Engineer: Our target is a bacterial luciferase domain-containing protein: MKEKLLDELMQIPGLEEKHWPGRDDGFSSLLYRGKEFAHFHDDFELDLKLTKTLIAREGLSHPENSRVHPNRSKNSQWIELPIVENSDVERIVQLVKMAIQKL

The starting binder is a nanobody: QVQLVESGGGLVQAGGSLRLSCGASGTGGIILSMGWYRQASGKQRELVASINSRGITEYADSVKGRFTISRDNAKNTVYLQMNSLKPEDTAVYYCKARVAINYLSVPYWGQGTQVTVSS

How does it sit?

Analyst: All structures and binding effects here are computed, not measured. Numbering is sequential along each chain, with no antibody scheme.

The binder's S33, S50, E58 and R98 surround the target's helical E3, while its Y37 and K96 engage target D7. In CDR2, N52 and R54 reach target D43. CDR3 residues 103 to 105 run along target E16 to P21, pairing backbone to backbone.

Engineer: Does E58I/R98P cost us anything in binding?

Analyst: Yes, predicted binding falls sharply, and no reliable pose emerges. Isoleucine cannot make E58's hydrogen bonds to the target's N-terminal backbone, and proline cannot replace R98's salt bridges to target E3 and E17. Either could be responsible.

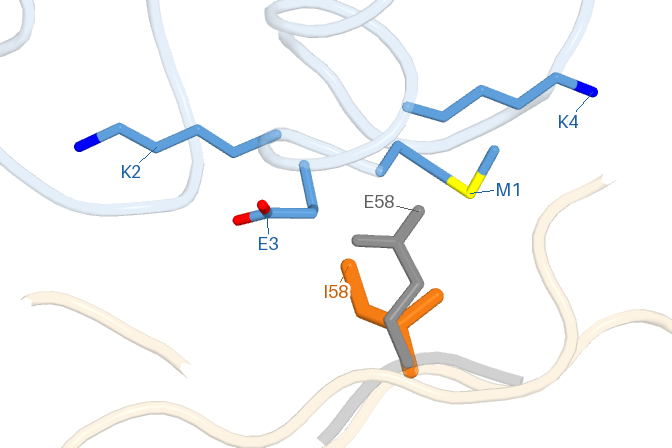
E58I overlaid on the earlier pose near target M1 to K4, with the old side chain gray, the new one orange and target residues blue. The close-ups each come from a single predicted structure, whose polar contacts are dashed; some don't hold up in repeat predictions, and the text doesn't count them.

Engineer: Does L32V make it bind better?

Analyst: No, predicted binding stays about the same. Both side chains rest against target H19 from CDR1, so the smaller valine apparently suffices.

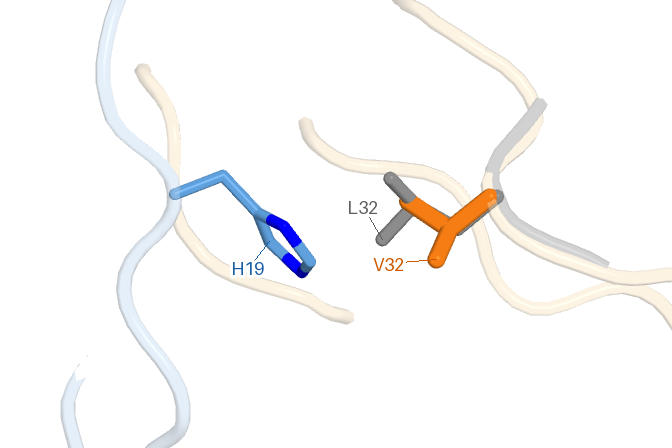
L32V beside target H19.

Engineer: What's the likely effect of N52A/S105A?

Analyst: A predicted loss in binding. The alanines give up side-chain hydrogen bonds to target D43 and E17, respectively, although the backbone pairing with E17 survives. Binder R54 also loses its salt bridge to target D43. The two mutations' shares are unresolved.

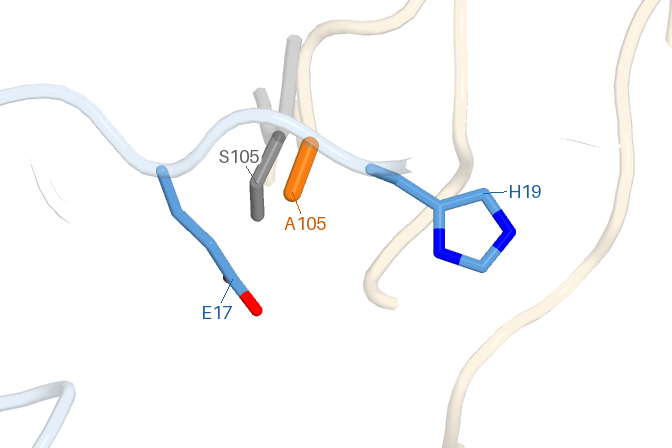
S105A with target E17 and H19.

Engineer: Is N52G/E58D tolerated without loss of affinity?

Analyst: No, modelled affinity declines. Glycine drops the hydrogen bond to target D43. Aspartate bonds only to the backbone of target M1, where glutamate also reaches E3 and K4.

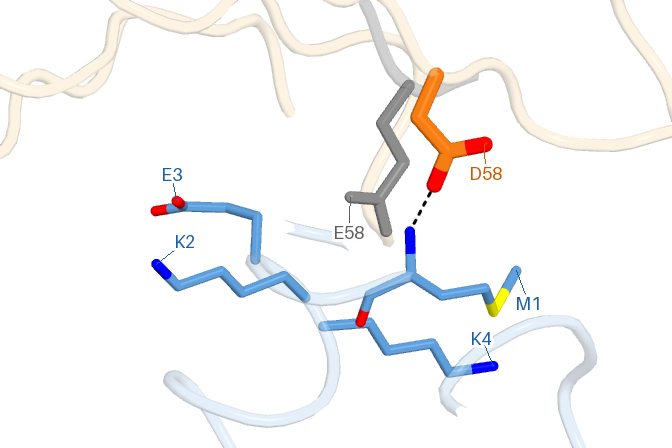
E58D with target M1 to K4.

Engineer: Judge E58D alone: does binding drop?

Analyst: Yes, it drops in the prediction. D58 keeps target M1 but loses E3 and K4. The charge is unchanged, which suggests that glutamate's extra reach matters. The starting sequence remains the best design so far.

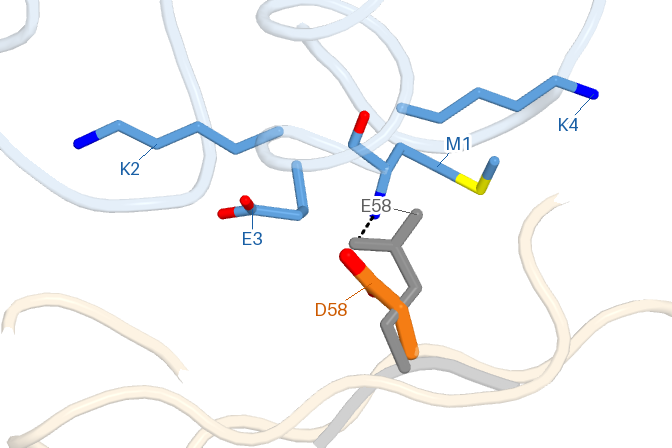
E58D alone, beside target M1 to K4.

Engineer: Does R54K cost us any binding?

Analyst: No cost; predicted binding holds. Lysine gives up the salt bridge to target D43, but bonds to the backbone of target D25 and avoids the like charge of target K2. These changes may offset each other. The mutation is not kept.

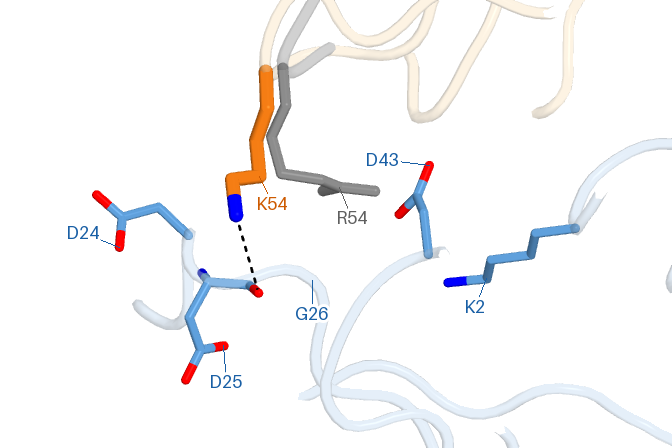
R54K among target K2, D25 and D43.

Engineer: Does L104F improve binding?

Analyst: Yes, computed binding goes up. Both residues lie against E16 and K18 on the target's strand. The ring may cover their aliphatic stems better, though it gains no new partner. This candidate becomes the best design so far.

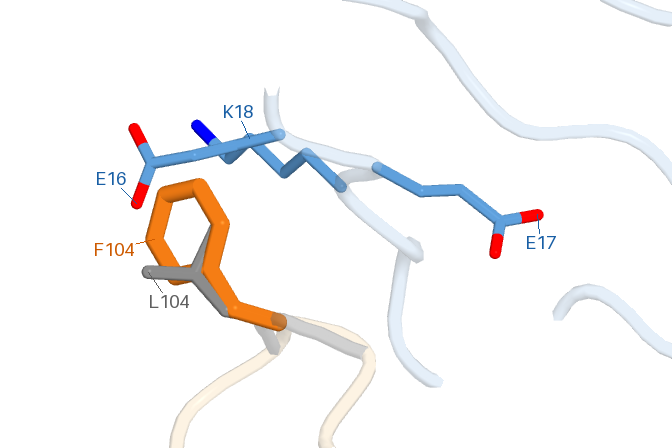
L104F against target E16, E17 and K18.

Engineer: What should we expect from R98N/Y103L?

Analyst: A large predicted loss, with no dependable pose. Asparagine removes a positive charge facing the target's acidic patch around E3, and leucine replaces the ring lying on target P21. Neither can be blamed alone.

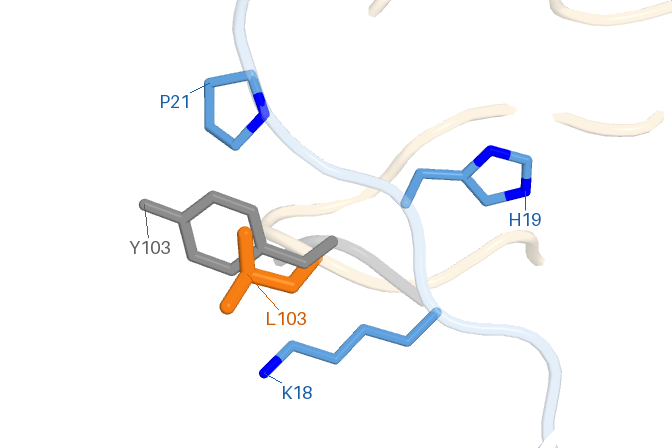
Y103L overlaid on the earlier pose near target K18, H19 and P21.

Engineer: Is S50E tolerated?

Analyst: No, predicted affinity falls steeply. The small CDR2 serine sits against target E3, and glutamate puts a negative charge in that spot, so repulsion is the probable cause. Binder Y37 and I56 also lose their packing against target D7 and D43, respectively.

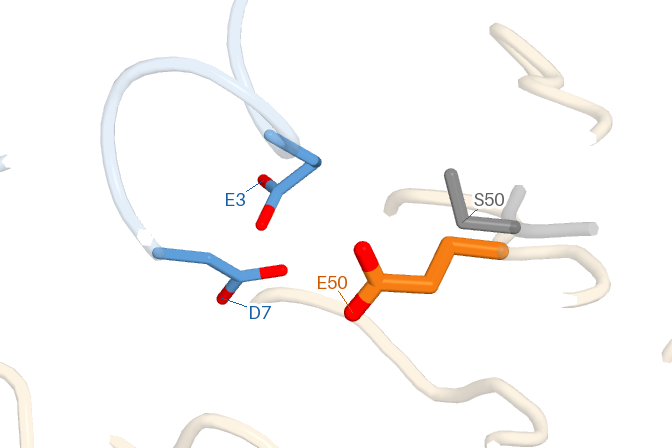
S50E with target E3 and D7.

Engineer: Judge L32Y/S53R: does binding drop?

Analyst: No, it is predicted to climb. Tyrosine keeps leucine's contact with target H19, while position 53 makes no lasting contact before or after. Binder A100 now touches target H19, and binder Y103 touches target K18. An aromatic ring may suit the histidine, or arginine may complement the acidic surface from a distance. Both mutations carry forward.

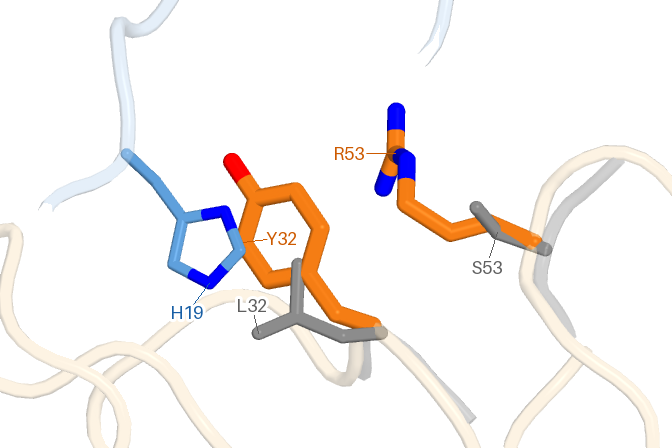
L32Y/S53R with target H19.

Engineer: Does Y32S/F104H cost us anything?

Analyst: Yes, much of the predicted binding, and the pose becomes uncertain. Serine removes the ring against target H19, and histidine offers a more polar face to target E16 and K18. Poorer packing at either site is plausible.

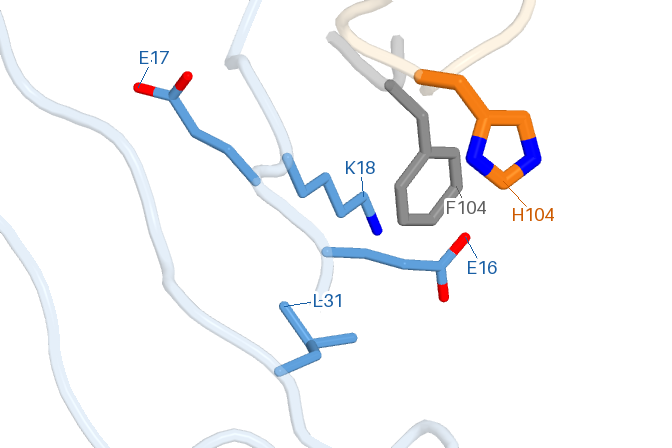
F104H overlaid on the earlier pose near target E16, K18 and L31.

Engineer: Does going back with F104L help binding?

Analyst: No, modelled binding is about level. Leucine still covers target E16 and K18. Phenylalanine's earlier advantage does not show in this background, and the contacts don't say why. F104 stays.

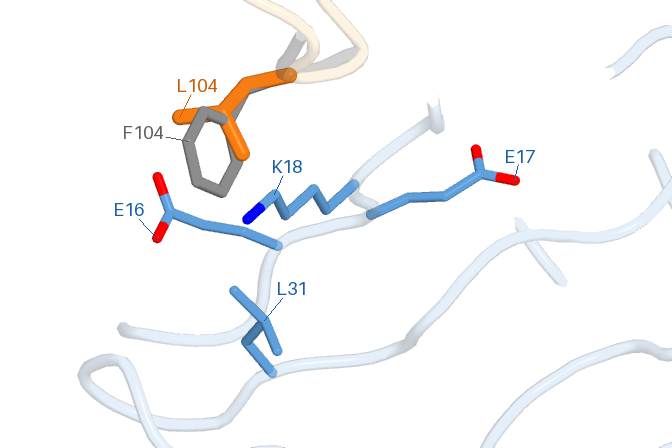
F104L with target E16, K18 and L31.

Engineer: What's the likely effect of S33Y?

Analyst: Weaker predicted binding. In CDR1, serine's hydrogen bond to target E3 gives way to simple packing. Binder S50 loses its contact with that residue, and binder E58 its bond to that backbone, suggesting that the ring crowds the site.

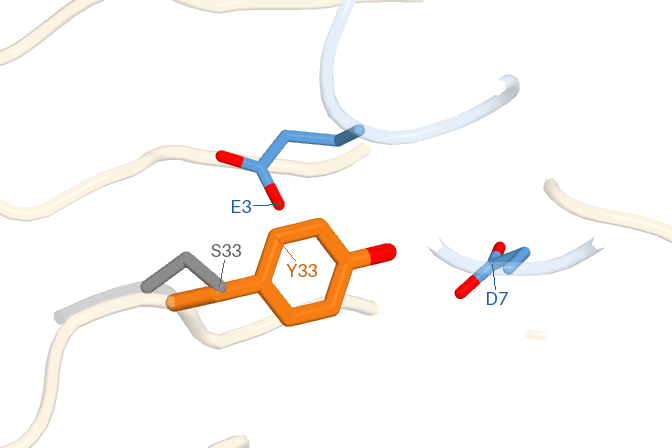
S33Y beside target E3 and D7.

Engineer: Is K96L/F104Q tolerated without losing affinity?

Analyst: No, expected affinity drops heavily, and the binder cannot be placed reliably. Leucine cannot form K96's salt bridge to target D7, and glutamine replaces a hydrophobic contact with target E16 and K18. Either or both may matter.

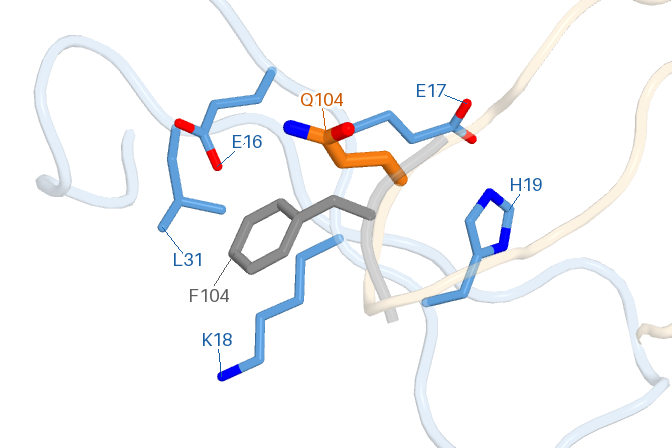
F104Q with target E16 to H19 and L31.

Engineer: Judge Y103M/F104R: does binding fall?

Analyst: Yes, steeply in the prediction. Methionine preserves tyrosine's contacts with target K18, H19 and P21. Arginine gains a salt bridge to target E16 but leaves K18, and binder R98 and A100 lose contact with target L6 and H19, respectively. The new charge pair apparently cannot make up for the lost packing.

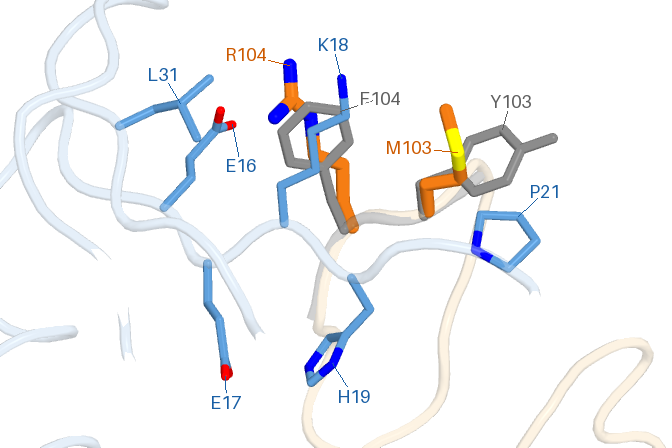
Y103M/F104R with target E16, K18, H19 and P21.

Engineer: Does N52K/E58D cost us binding?

Analyst: Yes, the predicted loss is large, with no trustworthy pose. E58D already hurts alone, probably through shorter reach toward the target's N-terminus. Lysine might seem suited to target D43, asparagine's hydrogen-bond partner, but it brings no rescue and may be too long.

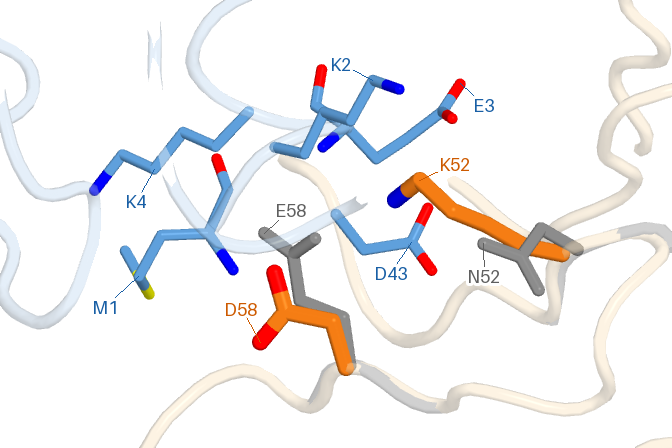
N52K/E58D overlaid on the earlier pose near target M1 to K4 and D43.

Engineer: Does Y103N/P107Y make it bind better?

Analyst: Yes, predicted binding rises. Where proline has no steady contact, Y107 hydrogen-bonds to the side chain and backbone of target D7 and lies against D7 and M10. N103 loses target K18 but retains P21 and the backbone bond to H19. Binder S105 gains a bond to target H19, and binder R98 trades target D7 for E17. The added helix contacts could explain the gain, though neither mutation is isolated. Both are kept.

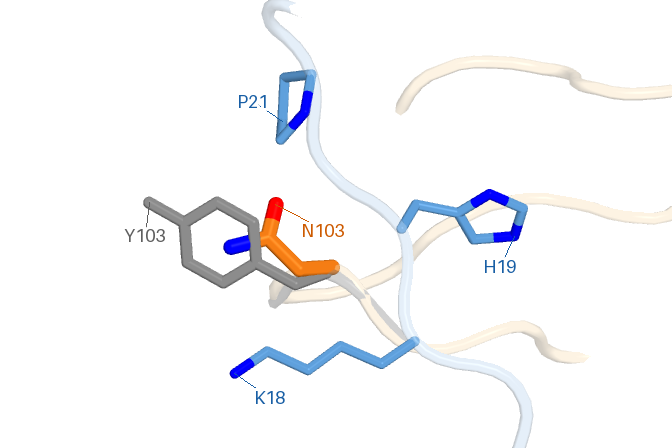
Y103N with target K18, H19 and P21.

Engineer: Which candidate is best overall?

Analyst: L32Y/S53R/Y103N/L104F/P107Y, which has a confidently modelled interface and is predicted to bind far better than the start: QVQLVESGGGLVQAGGSLRLSCGASGTGGIIYSMGWYRQASGKQRELVASINRRGITEYADSVKGRFTISRDNAKNTVYLQMNSLKPEDTAVYYCKARVAINNFSVYYWGQGTQVTVSS

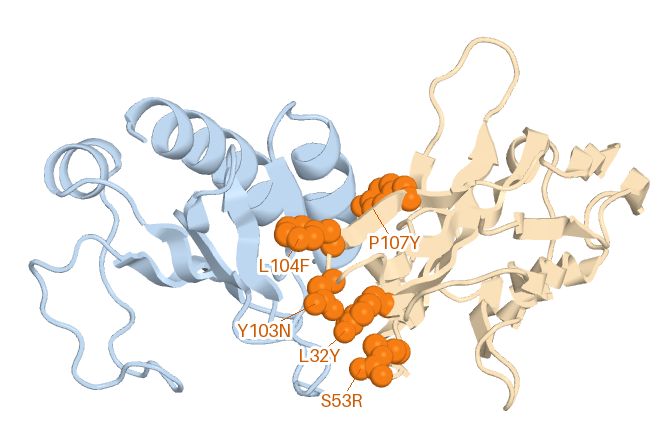
The final complex, with the target pale blue, the binder pale orange and side chains that differ from the start as orange spheres.

Engineer: What does this target want from a binder?

Analyst: Around the target's acidic E3 and D7, the predictions favor positive K96 and R98, small serines at 33 and 50, and tyrosines at 37 and 107 that both pack and hydrogen-bond. They favor glutamate at 58 to reach the target's N-terminal backbone, and N52 to bond with target D43.

Along target E16 to P21, they favor backbone pairing through binder 103 and 105, serine's hydroxyl at 105, phenylalanine or leucine at 104, and a side chain such as tyrosine at 32 to cover target H19. Several of these preferences rest on paired mutations or on contacts alone.

They disfavor negative charge at 50, bulk at 33 and a shorter acid at 58. Every candidate that replaces N52, K96 or R98, or makes 104 polar, is also predicted to bind worse, though each carries a second mutation.